User: The target is a DUF306 domain-containing protein from Bacteroidales: MKQILFFCLAVLGAVSCKSAKENLPLTGVNWVAESLNGKELKMKNSNQQVSITFEKAGKKVAGQAGCNRFFGTYATEEDKLTFSQMGATKMACPNMDIEVTFFKMLDETNRFVIKNDKLSLKNDGNVIAVFKAEKIEKKK

The starting nanobody is: QLQLVESGGGLVQAGGSLRLSCTASGSTRTMGWFRQGPGKEREFVAVIFSGIGLTYYVDSVKGRFTISRDNAKNTLYLQMNSLKSEDTAVYYCAAGGSSPVTFEYWGKGTRVTVSS

Backbone model:
């Protein structure tokens, strides 16, 4: 019966990457902002999303900060998360408030928590932004 | 919890320069400058995101103003060059708290007057 438990553990381990009931990994997920500073984003417009993707290799981040793209570095240890060495494109944007708010949020972040498909960025105990995992859309 | 004290304001002729300073009583990452001109609402001037290493400026000051920070002294600077009469305002130092939308901590301001 150890063989059955071994297969179940291996199957559960393999499936957990896609389980909606288990916490998603931080890396390899496109996180799309639902709220910044406790306010729901009215960004139904795909051209001005706020999103972030964490790469495991090289500890790189990249994404959308409104109408500009950004790149940078992150560090994690347990629930700690910090960002550094950011760069961004510098298009003139009609709504600079979103971009500045997003980078302020990244600058103030020192913790994170993932529950299911939601990522919360925190300053100590305070949730300052909430992101939801975008469905993985390979060429669709 | 955090106190901000600005200095360096004064009277200067158009085309001149001033350097504003803001000393913070404690550690903070995001700091910025705002200004309020006569009869106008307070407006954003510049911000430094010290942890992530980005700076942002309002378009009207780009190329003329430089925001910087001395982390060892907890001091924010605004170097203002090529000053214009429209730069006349009370300049406020601001620092972030737990809120990403607004700055929680504000100085009392320092007045800059640019004469023609």
């Amino acid at each position: 019966m150890k063989q059955i438990l071994f297969f179940c553990l291996a199957v559960l381990g393999a499936v957990s990457c896609k389980s909606a009931k288990e916490n998603l990994p931080l890396t390899g997920v496109n996180w799309v902002a639902e709220s910044l500073n406790g306010k729901e984003l009215k960004m139904k417009n795909s051209n001005q999303q706020v999103s972030i993707t964490f790469e495991k290799a090289g500890k790189k981040v990249a994404g959308q900060a409104g109408c500009n793209r950004f790149f940078g570095t992150y560090a994690t240890e347990e629930d700690k998360l910090t960002f550094s060495q950011m760069g961004a494109t510098k298009m003139a944007c009609p709504n600079m408030d979103i971009e500045v708010t997003f980078f302020k949020m990244l600058d103030e972040t020192n913790r994170f928590v993932i529950k299911n498909d939601k990522l919360s960025l925190k300053n100590d105990g305070n949730v300052i932004a909430v992101f939801k995992a975008e469905k993985i859309e390979k060429k669709k | 919890q955090l106190q901000l004290v600005e200095s360096g304001g004064g009277l200067v002729q158009a085309g001149g320069s001033l350097r504003l300073s803001c000393t913070a009583s404690g550690s903070t990452r995001t700091m910025g400058w705002f200004r309020q001109g006569p009869g106008k609402e307070r407006e954003f001037v510049a911000v430094i995101f010290s942890g992530i290493g980005l700076t942002y400026y309002v378009d009207s000051v780009k190329g003329r103003f430089t925001i910087s920070r001395d982390n060892a002294k907890n001091t924010l600077y605004l170097q203002m060059n090529s000053l214009k009469s429209e730069d006349t305002a009370v300049y406020y130092c601001a620092a972030g708290g737990s809120s990403p939308v607004t700055f929680e901590y504000w100085g009392k301001g320092t007045r800059v007057t640019v004469s023609s």

Reply: The structures and binding effects described here, however plausible, are computed rather than measured.

User: Could T30->Y/F49->W/G53->E boost the nanobody's binding?

Reply: No, predicted binding falls. Originally, binder T30 hydrogen-bonds to target D107 and E108, F49 rests against target V100, F103, K104 and D107, and G53 grazes target M86. The variant cannot be placed reliably. Crowding by the larger side chains is plausible, but no single change can be blamed.

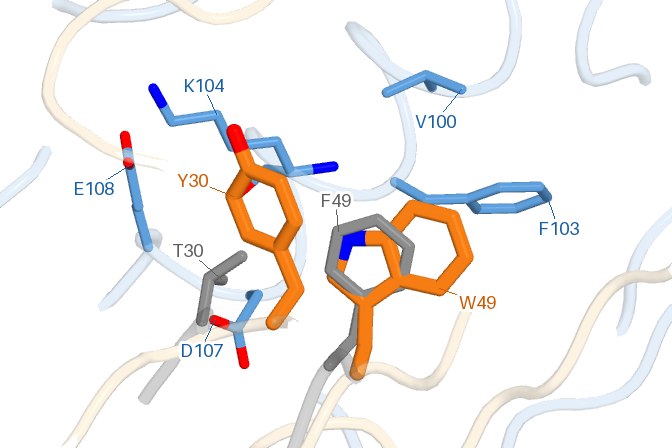
F49->W and T30->Y near target V100, F103, K104, D107 and E108, with old side chains gray, new ones orange and target residues blue. Here and below, any dashes link polar atoms that lie close in one sampled model; some don't hold up in repeat predictions, and the text doesn't count them.

User: Does F103->W in the binder weaken or strengthen binding?

Reply: It strengthens predicted binding, and this variant becomes the working design. Both rings lie against target K104. The broader indole may cover more of the lysine's hydrocarbon stem, though it gains no new partner.

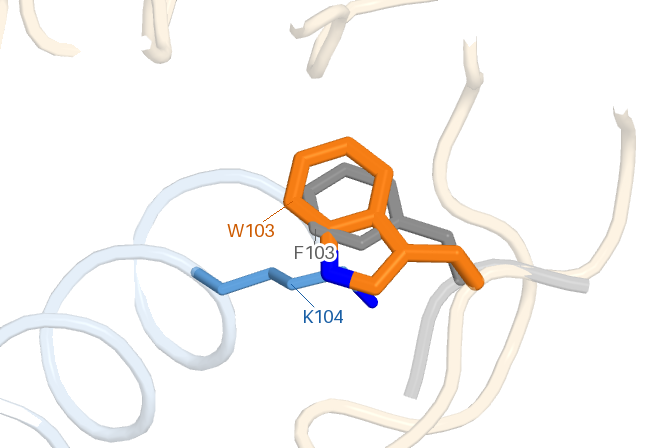
Binder F103->W beside target K104.

User: Is the T30->N variant a weaker or stronger partner?

Reply: Far weaker, the prediction suggests. Threonine touches target K104 and hydrogen-bonds to D107, whereas asparagine yields no dependable binding arrangement. Being polar seems insufficient here, so threonine's short, branched shape may matter.

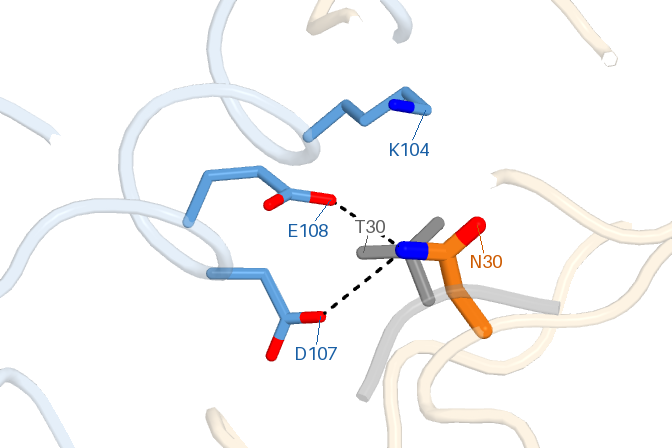
T30->N near target K104, D107 and E108.

User: What's the binding outcome of S50->R?

Reply: A predicted reduction. Either residue hydrogen-bonds to target D107 through its backbone, and arginine gains no salt bridge there. Elsewhere, binder P100 loses contact with target T101. The long side chain may be awkward to accommodate while offering nothing in return.

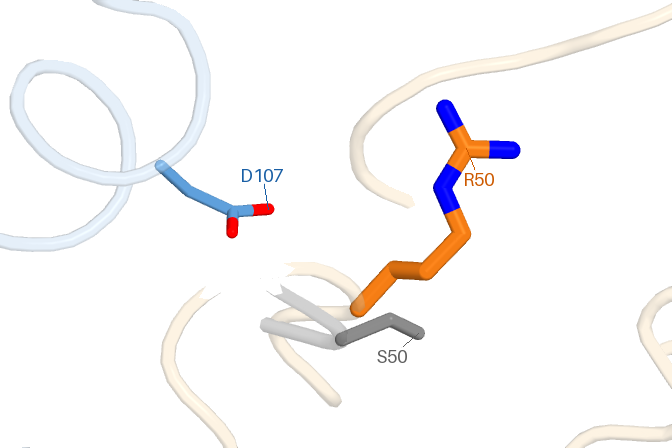
S50->R beside target D107.

User: After P100->D/V101->S, does binding go down?

Reply: No, it is expected to stay level, so the working design stands. Binder P100 touches target N37, T101, M105 and I128, while aspartate only brushes N37. Binder S101 replaces valine's packing against N37 with a backbone hydrogen bond, and binder S99 loses its bond to target K104. These contacts may contribute little, or the new bond may compensate.

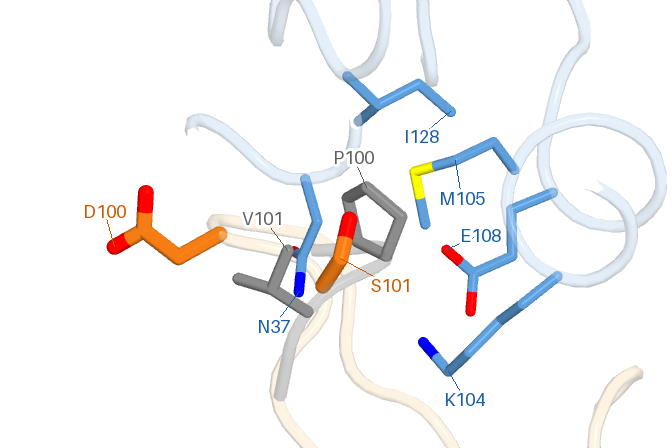
P100->D/V101->S near target N37, K104, M105 and I128, with the old binder overlaid on the new pose.

User: Suppose someone swaps in T30->H. Would that be an upgrade?

Reply: No, a large predicted downgrade. Threonine's contacts with target K104 and D107 give way to a complex too uncertain to interpret. The imidazole ring may not fit where a small hydroxyl-bearing side chain does.

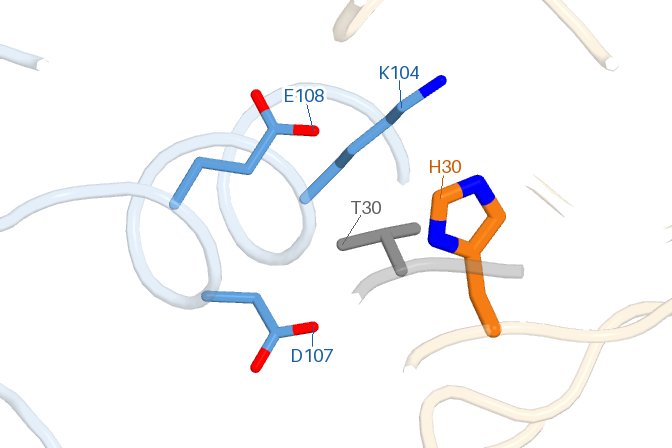
T30->H near target K104, D107 and E108.

User: Could P100->S boost binding?

Reply: No, modelled binding stays level, and the change is not kept. Serine trades proline's packing for a backbone hydrogen bond to target N37, and binder S99 again loses its bond to target K104. The proline ring appears dispensable.

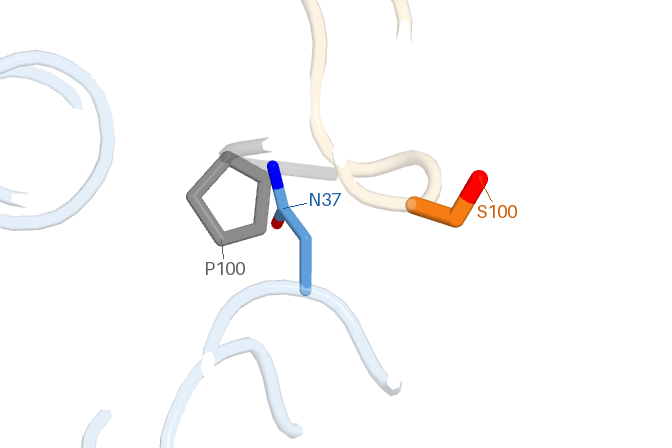
P100->S beside target N37, with the old binder overlaid on the new pose.

User: Does L54->F/Y56->V weaken or strengthen binding?

Reply: It weakens predicted binding. Binder F54 keeps leucine's contacts with target M86, G87 and F103 and adds A88. Binder Y56 hydrogen-bonds to target E99 and lies against E99, V100 and F103, but valine scarcely reaches that helix. Lost coverage could outweigh the new packing at binder F54, F44 and V101, though this step does not separate the two changes.

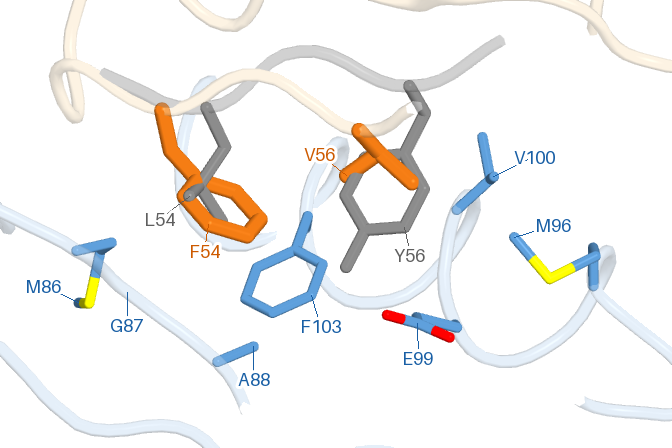
L54->F/Y56->V near target M86, G87, A88, E99, V100 and F103.

User: Is the F49->Y/Y56->L variant a weaker or stronger partner?

Reply: Stronger, by prediction, and both changes enter the working design. Binder Y49 retains ring contacts with target F103, K104 and D107 and adds a hydrogen bond to the backbone of target V100. Binder L56 gives up tyrosine's hydrogen bond but still covers target E99, V100 and F103, suggesting that nonpolar reach is enough there.

Elsewhere, binder F44 meets target V100, D59 meets target A92, and K62 bonds to the backbone of target K90, while binder S99 and P100 shed contacts. The credit belongs to the pair.

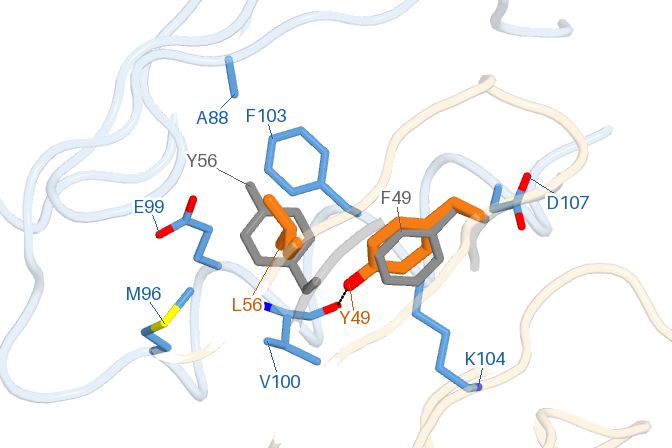
F49->Y/Y56->L near target E99, V100, F103, K104 and D107.

User: What's the binding outcome of Y49->F/I52->V?

Reply: A computed reduction. Removing the hydroxyl at binder position 49 removes the bond to target V100. Binder V52 preserves the backbone bonds to target Q85, M86 and D107 and most of isoleucine's packing, but no longer reaches target F103. Either loss could matter.

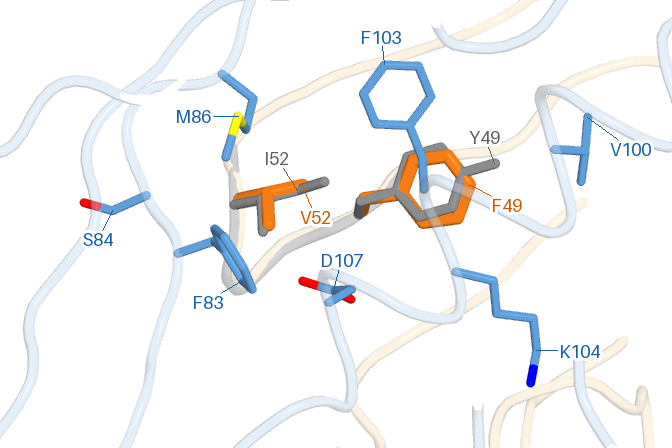
Y49->F/I52->V near target F83, M86, V100, F103 and D107.

User: After T30->S/L56->Y/G96->W, does binding go down?

Reply: Yes, predicted binding drops sharply, with no trustworthy placement for the variant. Serine lacks the methyl group of binder T30, which sits against target K104. Tryptophan adds bulk where binder G96 just skims target K104 and E108. Earlier designs accommodate Y56, so the other two changes are likelier, though unproven, causes.

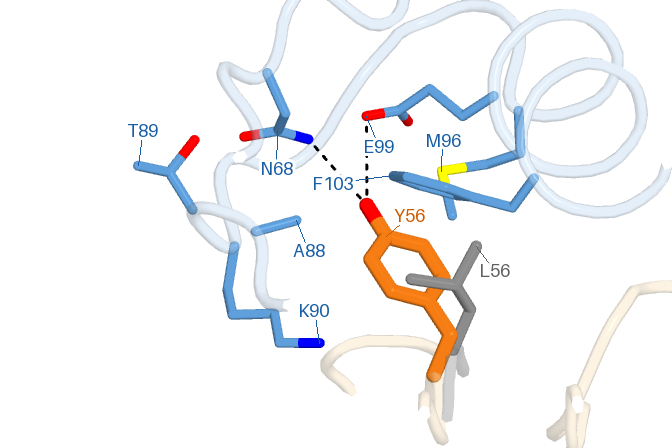
L56->Y near target A88, K90, M96, E99 and F103.

User: Suppose someone swaps in S50->N/L56->Y/T102->Y. Is that an upgrade?

Reply: No, a steep downgrade is predicted. In the working design, S50 lightly touches target D107, L56 covers target E99, V100 and F103, and the T102 backbone bonds to target K104. The variant's position is uncertain, so contacts cannot explain the drop.

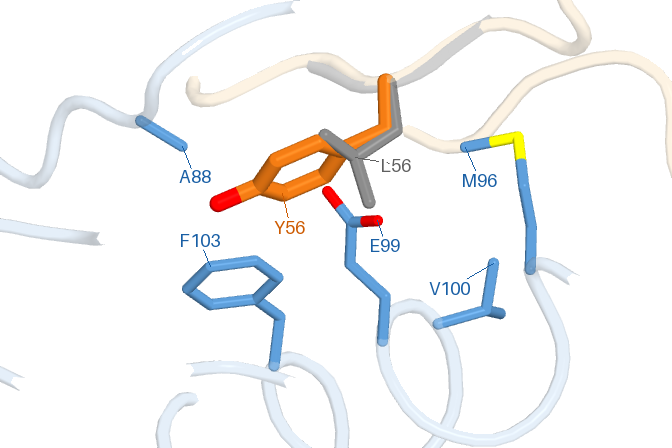
L56->Y near target E99, V100 and F103, with the variant overlaid on the earlier pose.

User: Could G51->Y/L54->I boost binding?

Reply: No, it is expected to reduce binding. Binder Y51 merely keeps glycine's backbone bond to target D107. Binder I54 still touches target G87 and F103 but loses M86, perhaps because it branches differently from leucine. Binder K62 also loses its bond to target K90, and new contacts from binder P100 to target K104 and E108 apparently fail to compensate.

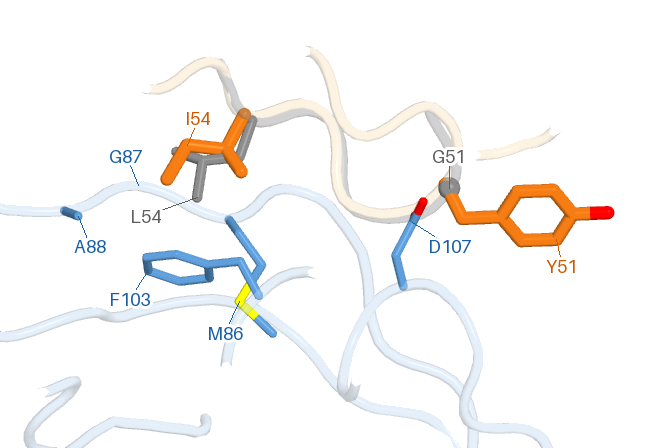
G51->Y/L54->I near target M86, G87, F103 and D107.

User: Does T30->E/G51->H/I52->F weaken or strengthen binding?

Reply: It greatly weakens modelled binding, and no credible complex emerges. Glutamate would put negative charge where binder T30 bonds to target D107, and histidine adds bulk beside that same aspartate. Phenylalanine may overfill the space binder I52 occupies among target F83, M86, F103 and L106. Their separate effects are unknown.

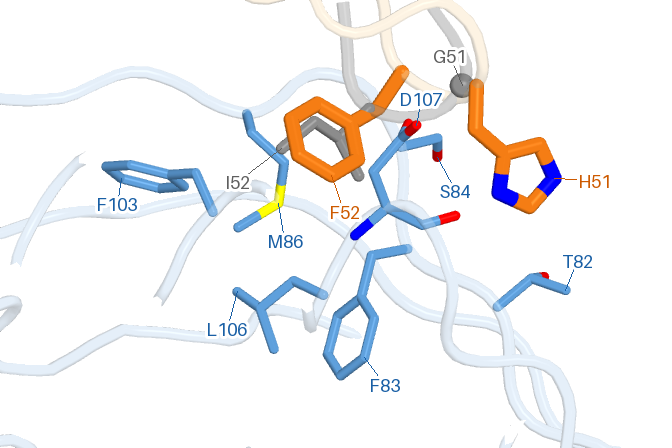
I52->F and G51->H near target F83, M86, F103, L106 and D107.

User: Is the Y49->K variant a weaker or stronger partner?

Reply: Much weaker, according to the prediction, and without a reliable docking position. Lysine removes the ring lying against target F103, K104 and D107, along with the hydroxyl bonding to V100. A flexible, charged chain probably suits this largely nonpolar patch poorly, despite the nearby aspartate.

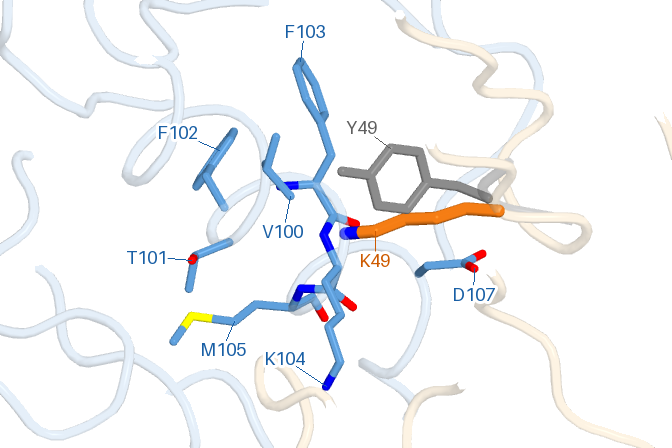
Y49->K near target V100, F103, K104 and D107, with the variant overlaid on the earlier pose.

User: What's the binding outcome of G51->S/G96->D/P100->G?

Reply: A predicted improvement, and all three changes are kept. Binder S51 retains the backbone bond to target D107 and adds one from its hydroxyl. Binder D96 forms a salt bridge with target K104, which glycine hardly touches, although it also approaches the like-charged target E108. Binder G100 exchanges packing against target I128 for a backbone bond to target N37.

Meanwhile, binder R29 gains a salt bridge with target E108 and loses its bond to the D107 backbone. The added polar pairings plausibly explain the gain, but none is isolated.

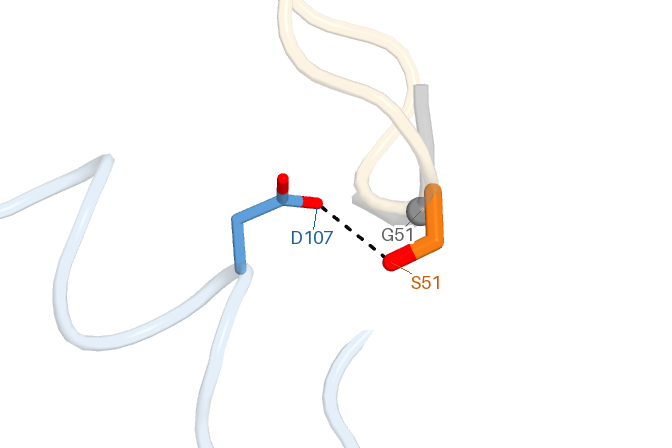
G51->S beside target D107.

User: Which design is best overall, and what does this target want?

Reply: The best carries F49->Y/G51->S/Y56->L/G96->D/P100->G/F103->W and is predicted to bind far better than the start, with a confidently modelled interface: QLQLVESGGGLVQAGGSLRLSCTASGSTRTMGWFRQGPGKEREFVAVIYSSIGLTLYVDSVKGRFTISRDNAKNTLYLQMNSLKSEDTAVYYCAADGSSGVTWEYWGKGTRVTVSS

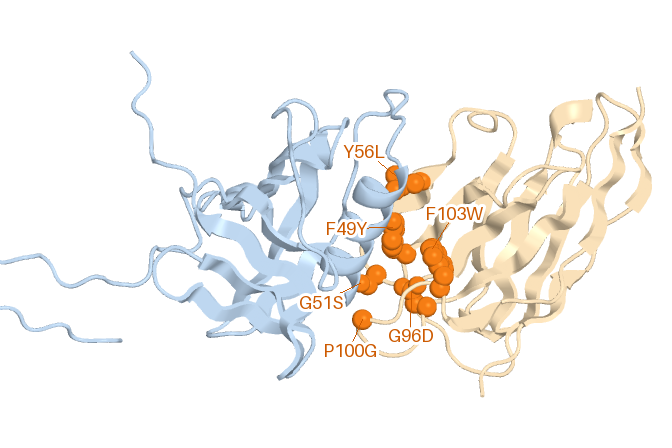
The final complex, with the target pale blue, the binder pale orange and side chains that differ from the start as orange spheres.

The predictions favor nonpolar coverage of target M86, V100 and F103. The binder supplies it with an aromatic ring at 49, where tyrosine also bonds to the target backbone, isoleucine at 52, and leucines at 54 and 56. Around target D107, they favor small hydrogen-bonding residues: binder T30, S50 and S51. Near target K104, aspartate at binder position 96 appears suitable. Tryptophan at binder position 103 helps when introduced, though it is not among the final contacts, and binder position 100 is tolerant.

They argue against replacing binder T30, since every variant doing so fares worse, and against lysine at 49 or arginine at 50. More tentatively, because these come in combinations, they disfavor rings at 51, 52 and 96, valine at 52 or 56, and replacing L54.